Minibinder variants against a LysR family transcriptional regulator from Sphingomonadaceae

Target sequence: MVDDHVQRLGSGSVEMAMIRHAATRIAPAFIRRFAQIRPDIEMVVEEFSTSAQIEALLSAEIDVGFVLLPASHSALTIEQIHSERMMLAVSDGHPCADSALAFPLPLSAFAHDRFIVPHGQGSSANHDEIISICRQAGFRPKTLESCDDQTCMGLVRAGMGVLFAPVATQPVSTEGIRLIEIEDPVPTLKIGLAWRKDDPSASLRLFRDQTRQTDAPVEQAPI

Starting binder sequence: MKKPKDMTLEEFFEYITQRSTFRVLVHPSIGFLAVRTKGNTYYYDLKDDKVLKSKEDLEEYLKKR

Folding the sequences together gives this model.
């Protein structure tokens, strides 16, 4: 009875795209809540990068995007709808991974660790943000630059460094890794809802209101 | 496996996102998601929090409700 042709889109559906983190952390609660309020509206959800979402919005391939901030475009409205404190990913063998410790920990407890800095468009904090946060905590970190998020998590697992990460990027990222809650200041992951400025849809307005009301708690990865 | 898995919607999205890109069609009035990944189609029952791997499995499951 359920249509298994995912590519068959009715004119009454909302076409949306999300970065992977939004699909993991925001989409479940949003879908369940919106389905209760507007069961008459079908939704299509795809995973796109922020840059791909901007292009798809401009071409009208999608109606709404969940993008990583900062992001901007003159033809789009982009509003922050989610902000999440990052945690520090460390190996299971790290001294601060001891479950007997009282969390959150001060960032200065990691002053002698090497901080992994992702290159590119990952969900992790960038170099300048990492340096700034560590300086606010009273130290200048040693850094290790890496090419992508998967390589970064492999380095963490091997005990080669620590990484600022959101609560859950992937289930695999938690094996051999402990996420440590850090006292402020920490980087935040921010997600924006994006749409075309000239889109008059009343359904889109209701959609935006529901995303602002998402109150999913900050979740710690199971260890 | 013939029986539906007992995954929460959160667990299901973690499961599908770690394997490949995906496309989800949400049918709220019927209470199901249809999810296409590389090489697989899944159905998720929003009412009972169940994952079914095929349309046939979903139809069989619904008959038993």

Every structure and every verdict on binding here comes from computation, not from experimental measurement.

Variant 1. Once V to I at position 24 and D to E at position 49 are introduced, the predicted interaction with the target is essentially unaltered. Position 24, in the binder's first strand, makes a backbone hydrogen bond with target V45 as either V or I. In the fourth strand, E49 keeps the salt bridge that D49 makes with target R32. Both mutations preserve the chemistry, and the starting design remains the baseline.

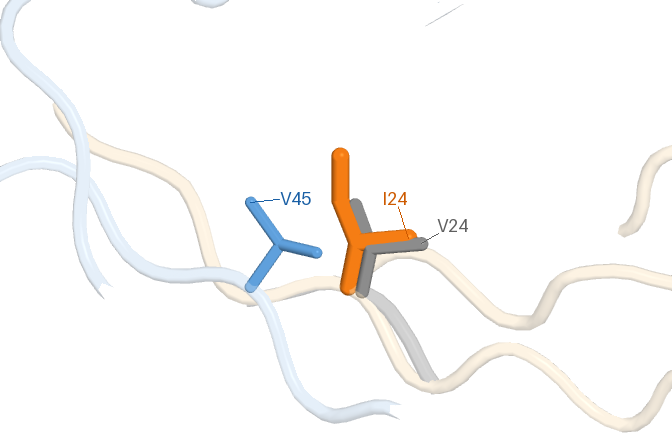
V to I at binder position 24 beside target V45, with the old side chain gray, the new one orange and target residues blue. Here and below, any dashes link polar atoms that lie close in one sampled model; the text follows the consensus of the predictions, so the two can differ.

Variant 2. Here is what F to I at position 13 and S to R at position 20 do to the binder: they sharply lower its predicted affinity. In the baseline, F13 of the first helix rests against target A27, P28 and I31, while loop residue S20 only grazes target E47. The variant has no reliable bound structure. A shorter, branched isoleucine may fit the hydrophobic patch poorly, or arginine may crowd the loop. Neither mutation is kept.

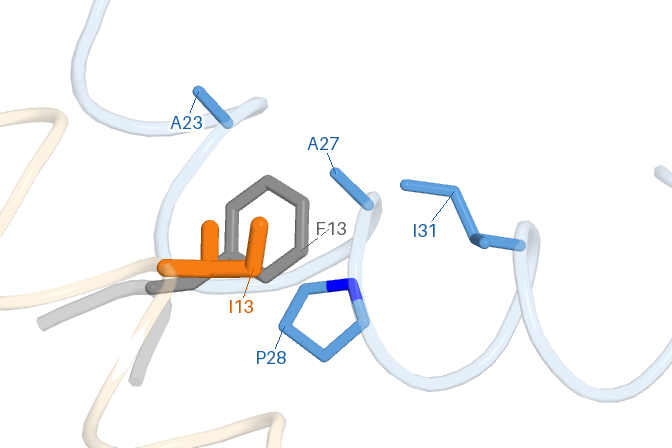
F to I at binder position 13, with target A23, A27, P28 and I31.

Variant 3. Predicted binding after E to Y at position 14 and V to W at position 24 is much weaker. The baseline's E14, in the first helix, lies against target T24, and its V24 pairs with target V45. The variant cannot be placed on the target with confidence. Tryptophan may be too bulky where the two strands meet, though this pair alone cannot assign blame. The baseline stands.

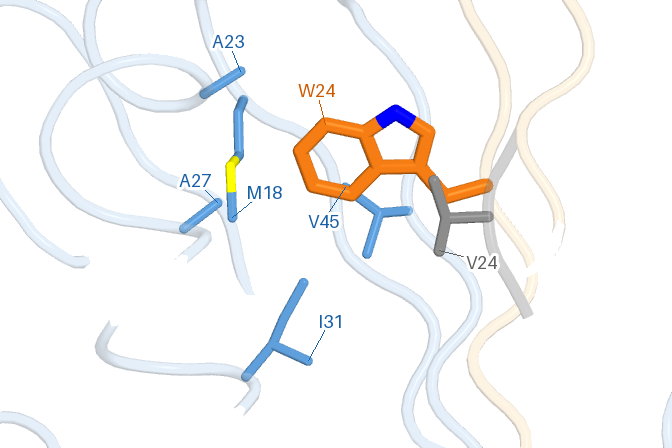
V to W at binder position 24, with target M18, A23, A27, I31 and V45.

Variant 4. In the presence of L to W at position 9, V to Y at position 26, H to F at position 27 and L to D at position 46, modelled binding appears greatly diminished. In the baseline, binder L9 sits against target P28 and R32, V26 contacts target I31 and shares a backbone hydrogen bond with target M43, and H27 hydrogen-bonds to target E42. Binder L46, in a loop, has no lasting target contact. No dependable binding mode emerges for the variant. Larger rings at 9 and 26 could overfill their sites, and phenylalanine cannot make the histidine's hydrogen bond. All four mutations are dropped.

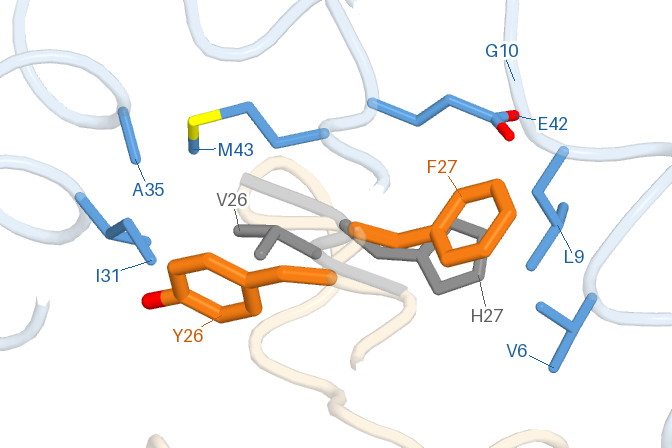
V to Y at binder position 26 and H to F at position 27, with target residues including I31, E42 and M43.

Variant 5. With E to M at position 10, F to R at position 22, R to N at position 36 and D to E at position 49, the binder is expected to hold the target more loosely. M10 still contacts target P28, and E49 still pairs with target R32. In the first strand, however, F22's packing against target A23 and E47 gives way to R22 merely brushing target V45, E46 and E47. N36, in the second strand, loses a faint contact with target Q7, and binder T17 loses its backbone hydrogen bond to target R20. Removing the ring at 22 is a plausible cause, as arginine forms no salt bridge despite the nearby glutamates. The baseline is unchanged.

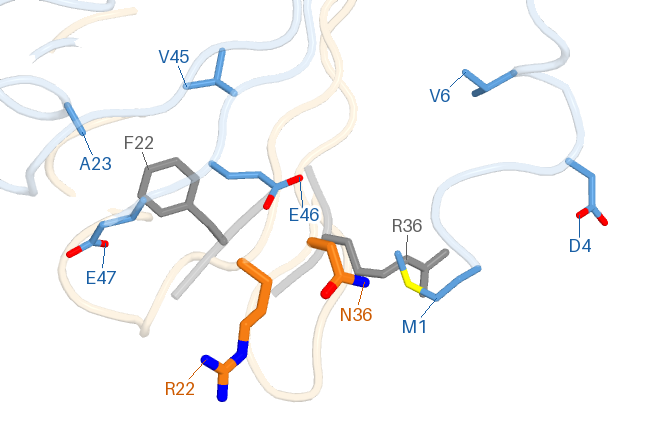
F to R at binder position 22 and R to N at position 36, with target residues including V6, A23, V45, E46 and E47.

Variant 6. Once P to L at position 4 and V to I at position 24 are introduced, the predicted interaction strengthens. I24 keeps the backbone hydrogen bond with target V45 and now also packs against that residue. Loop position 4 has no stable target contact as P or L. Elsewhere, binder T17 gains contact with target A23, while binder L58 loses target V2. Isoleucine's extra carbon may improve the fit, but it brings no gain in variant 1, so L4 may contribute indirectly. Both mutations enter the baseline.

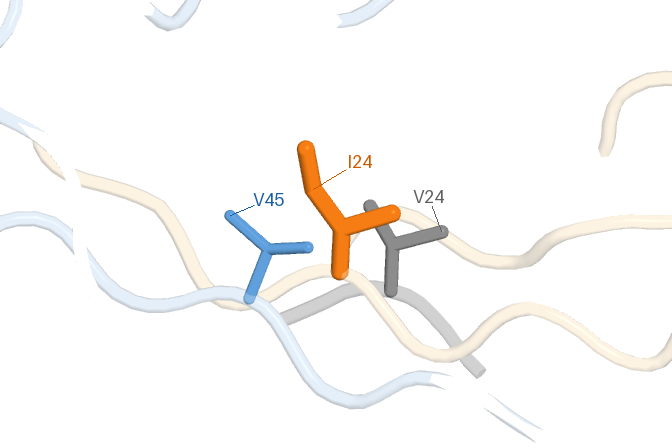
V to I at binder position 24, next to target V45.

Variant 7. Here is what E to G at position 14 and I to Q at position 24 do: they cut predicted affinity steeply. The baseline's E14 contacts target T24 and hydrogen-bonds to target T169 and the backbone of Q170, while I24 lies against target V45. The variant's placement on the target is uncertain. Glycine removes a contacting side chain and tends to destabilize helices, and glutamine puts a polar group beside a hydrophobic partner. Either could matter, and neither is retained.

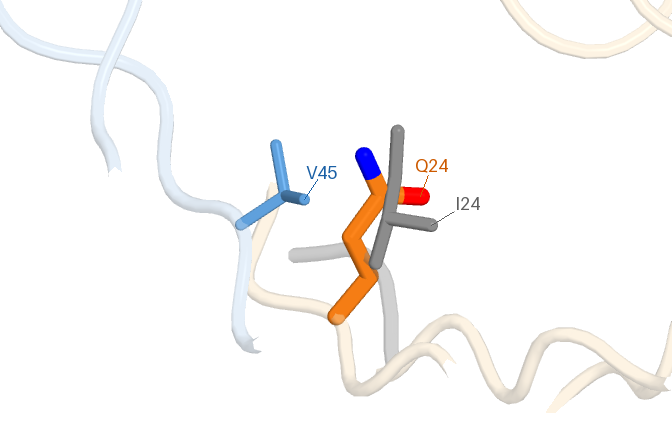
I to Q at binder position 24, next to target V45.

Variant 8. Predicted binding after L to E at position 25 is stronger. In the baseline, this first-strand leucine only skims target M43 and V44. Glutamate touches them just as lightly, along with target V6, and binder H27 gains packing against target E42. The mutation is alone, so the gain belongs to it, but these small contact changes do not explain it well. E25 joins the baseline.

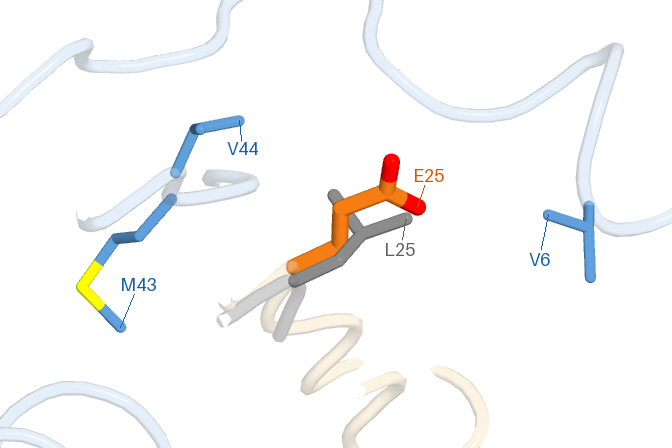
L to E at binder position 25, with target V6, M43 and V44.

Variant 9. In the presence of E to Q at position 59 and L to N at position 62, modelled binding appears largely unaffected. Both sit in the binder's second helix, where E59 rests on target V2 and L62 just reaches it. Neither replacement keeps a consistent target contact, which suggests that these peripheral contacts count for little. The baseline keeps E59 and L62.

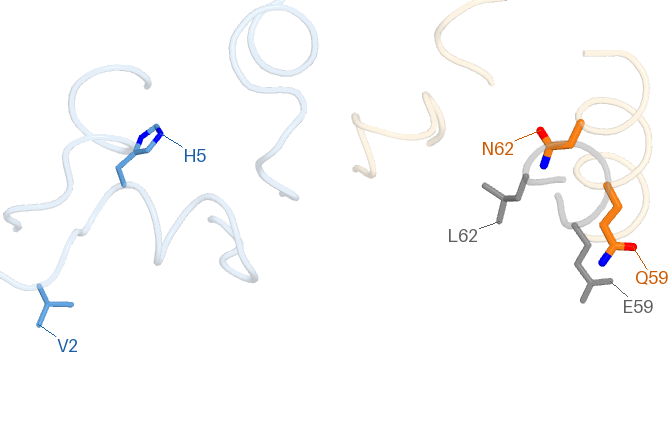
E to Q at binder position 59 and L to N at position 62, with target V2 and H5.

Variant 10. With E to R at position 14, S to A at position 20, F to Y at position 22 and I to H at position 24, the binder is expected to bind far more loosely. In the baseline, E14 meets target T24 and Q170, S20 grazes target R20 and E47, F22 lies across target A23, E46 and E47, and I24 contacts target V45. The variant yields no trustworthy complex. The charge reversal at 14 and the polar ring at 24 are both suspects, but neither is isolated. The baseline stays.

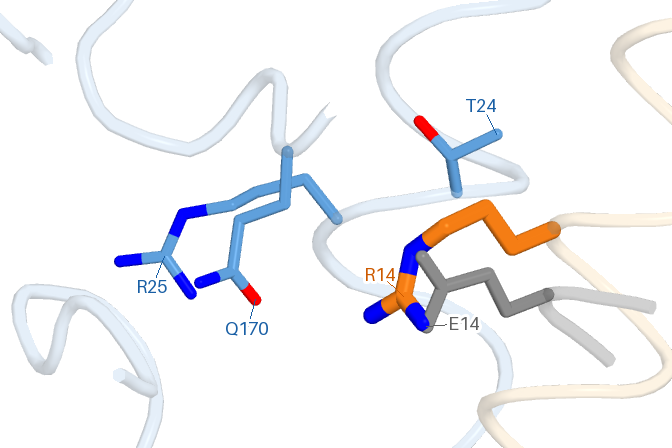
E to R at binder position 14, with target T24, R25 and Q170.

Variant 11. Once F to S at position 13, I to T at position 30, K to Y at position 55 and L to H at position 62 are introduced, the predicted interaction weakens greatly. S13 still touches target P28 and hydrogen-bonds to the backbone of target A23, but gives up F13's contacts with target A27 and I31. Loop residue 30 loses its packing on target H5. In the second helix, Y55 forfeits K55's salt bridge with target D3, and H62 no longer reaches target V2. The new hydrogen bond apparently cannot offset these combined losses, and nothing is carried forward.

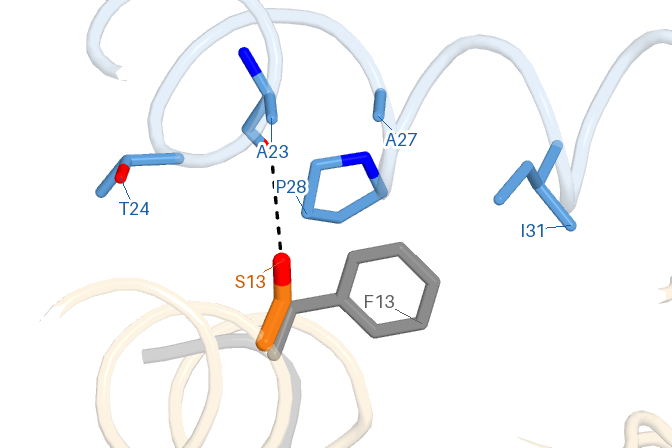
F to S at binder position 13, with target A23, T24, A27, P28 and I31.

Variant 12. Here is what E to Y at position 14 does by itself: it leaves predicted affinity about the same. Tyrosine keeps the contacts with target T24 and Q170, reaches target P171 and hydrogen-bonds to the Q170 backbone, while binder H27 loses its packing on target E42. More contact does not translate into a gain, so E14 stays. Tolerance of tyrosine here points to W24 as the likelier problem in variant 3.

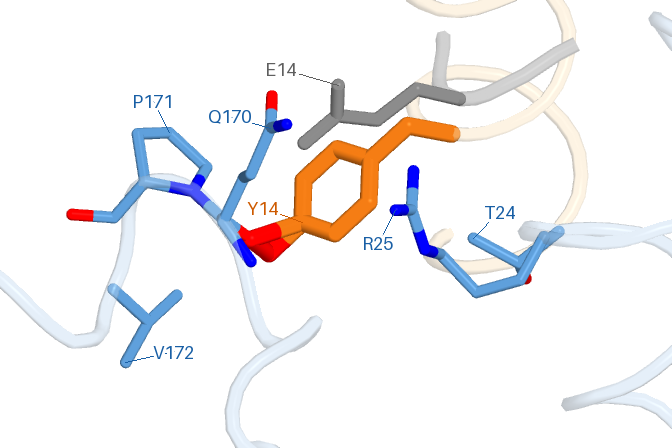
E to Y at binder position 14, with target T24, R25, Q170, P171 and V172.

Variant 13. Predicted binding after F to M at position 13, T to V at position 17, S to A at position 29 and Y to A at position 61 is stronger. M13 holds on to target P28 and exchanges target A27 and I31 for A23. In the same helix, V17 packs against target R20 and T24, replacing T17's hydrogen bonds to them and its contact with target A23. Loop residue A29 keeps the backbone hydrogen bond with target P39, and position 61 in the second helix stays clear of the target. Binder F22 gains contact with target V45, while H27 loses its packing on target E42. Flexible methionine and nonpolar valine may seat the helix better, though no single mutation can be credited. All four enter the baseline.

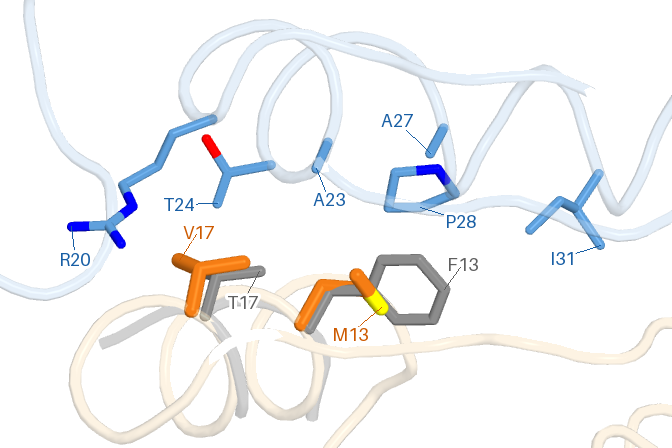
F to M at binder position 13 and T to V at position 17, with target R20, A23, T24, A27, P28 and I31.

Variant 14. In the presence of E to F at position 11 and I to V at position 30, modelled binding appears diminished. F11, in the first helix, packs against target Q170, which E11 hardly reaches, and binder V17 gains a backbone hydrogen bond to target R20. The shorter V30, however, loses target H5, as T30 does in variant 11. That loss may outweigh the gains, or phenylalanine may carry a cost of its own. Both mutations are set aside.

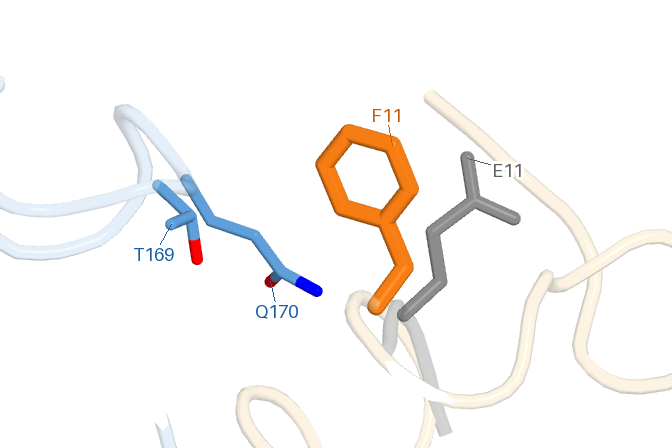
E to F at binder position 11, with target T169 and Q170.

Variant 15. With E to Y at position 14 and S to G at position 20, the binder is expected to bind much as before. Y14 trades E14's hydrogen bond to target T169 for one to the backbone of target Q170, and adds contact with target T24. G20 grazes target E47 just as serine does, and binder V17 gains a backbone hydrogen bond to target R20. The exchange looks even, consistent with variant 12, and the baseline is retained.

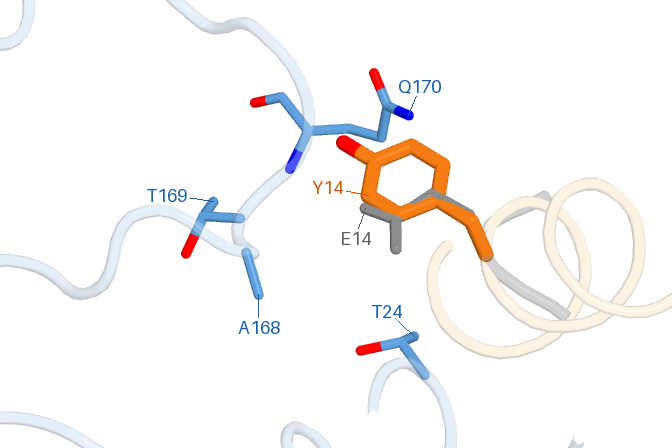
E to Y at binder position 14, with target T24, A168, T169 and Q170.

The best design overall is variant 13, which carries L4, M13, V17, I24, E25, A29 and A61. It is predicted to bind far better than the starting design, and its interface is modelled with confidence.

Final binder sequence: MKKLKDMTLEEFMEYIVQRSTFRIEVHPAIGFLAVRTKGNTYYYDLKDDKVLKSKEDLEEALKKR

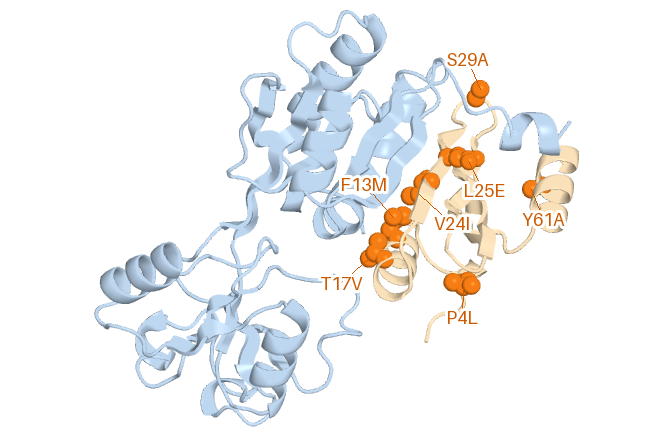
The final complex, with the target pale blue, the binder pale orange and side chains that differ from the start as orange spheres.

The predictions favor a binder that pairs its first strand with the target's, through backbone hydrogen bonds from binder positions 24 and 26 to target V45 and M43, extended by position 29 to target P39. They favor a modest, branched hydrophobic side chain at 24, either I or V, with F22, E25, V26 and H27 around it. On the first helix, they favor nonpolar L9, M13 and V17 against the target surface spanning R20 to R32, while position 14 accepts E or Y. The preferred design also keeps I30 against target H5, and salt bridges from binder R23, D49 and K55 to target E46, R32 and D3.

The predictions argue against W, Q or H at binder position 24, I or S at 13, R at 22, large rings at 9 and 26, and shorter side chains at 30. Each of these appears only alongside other mutations, so the warnings remain inferences.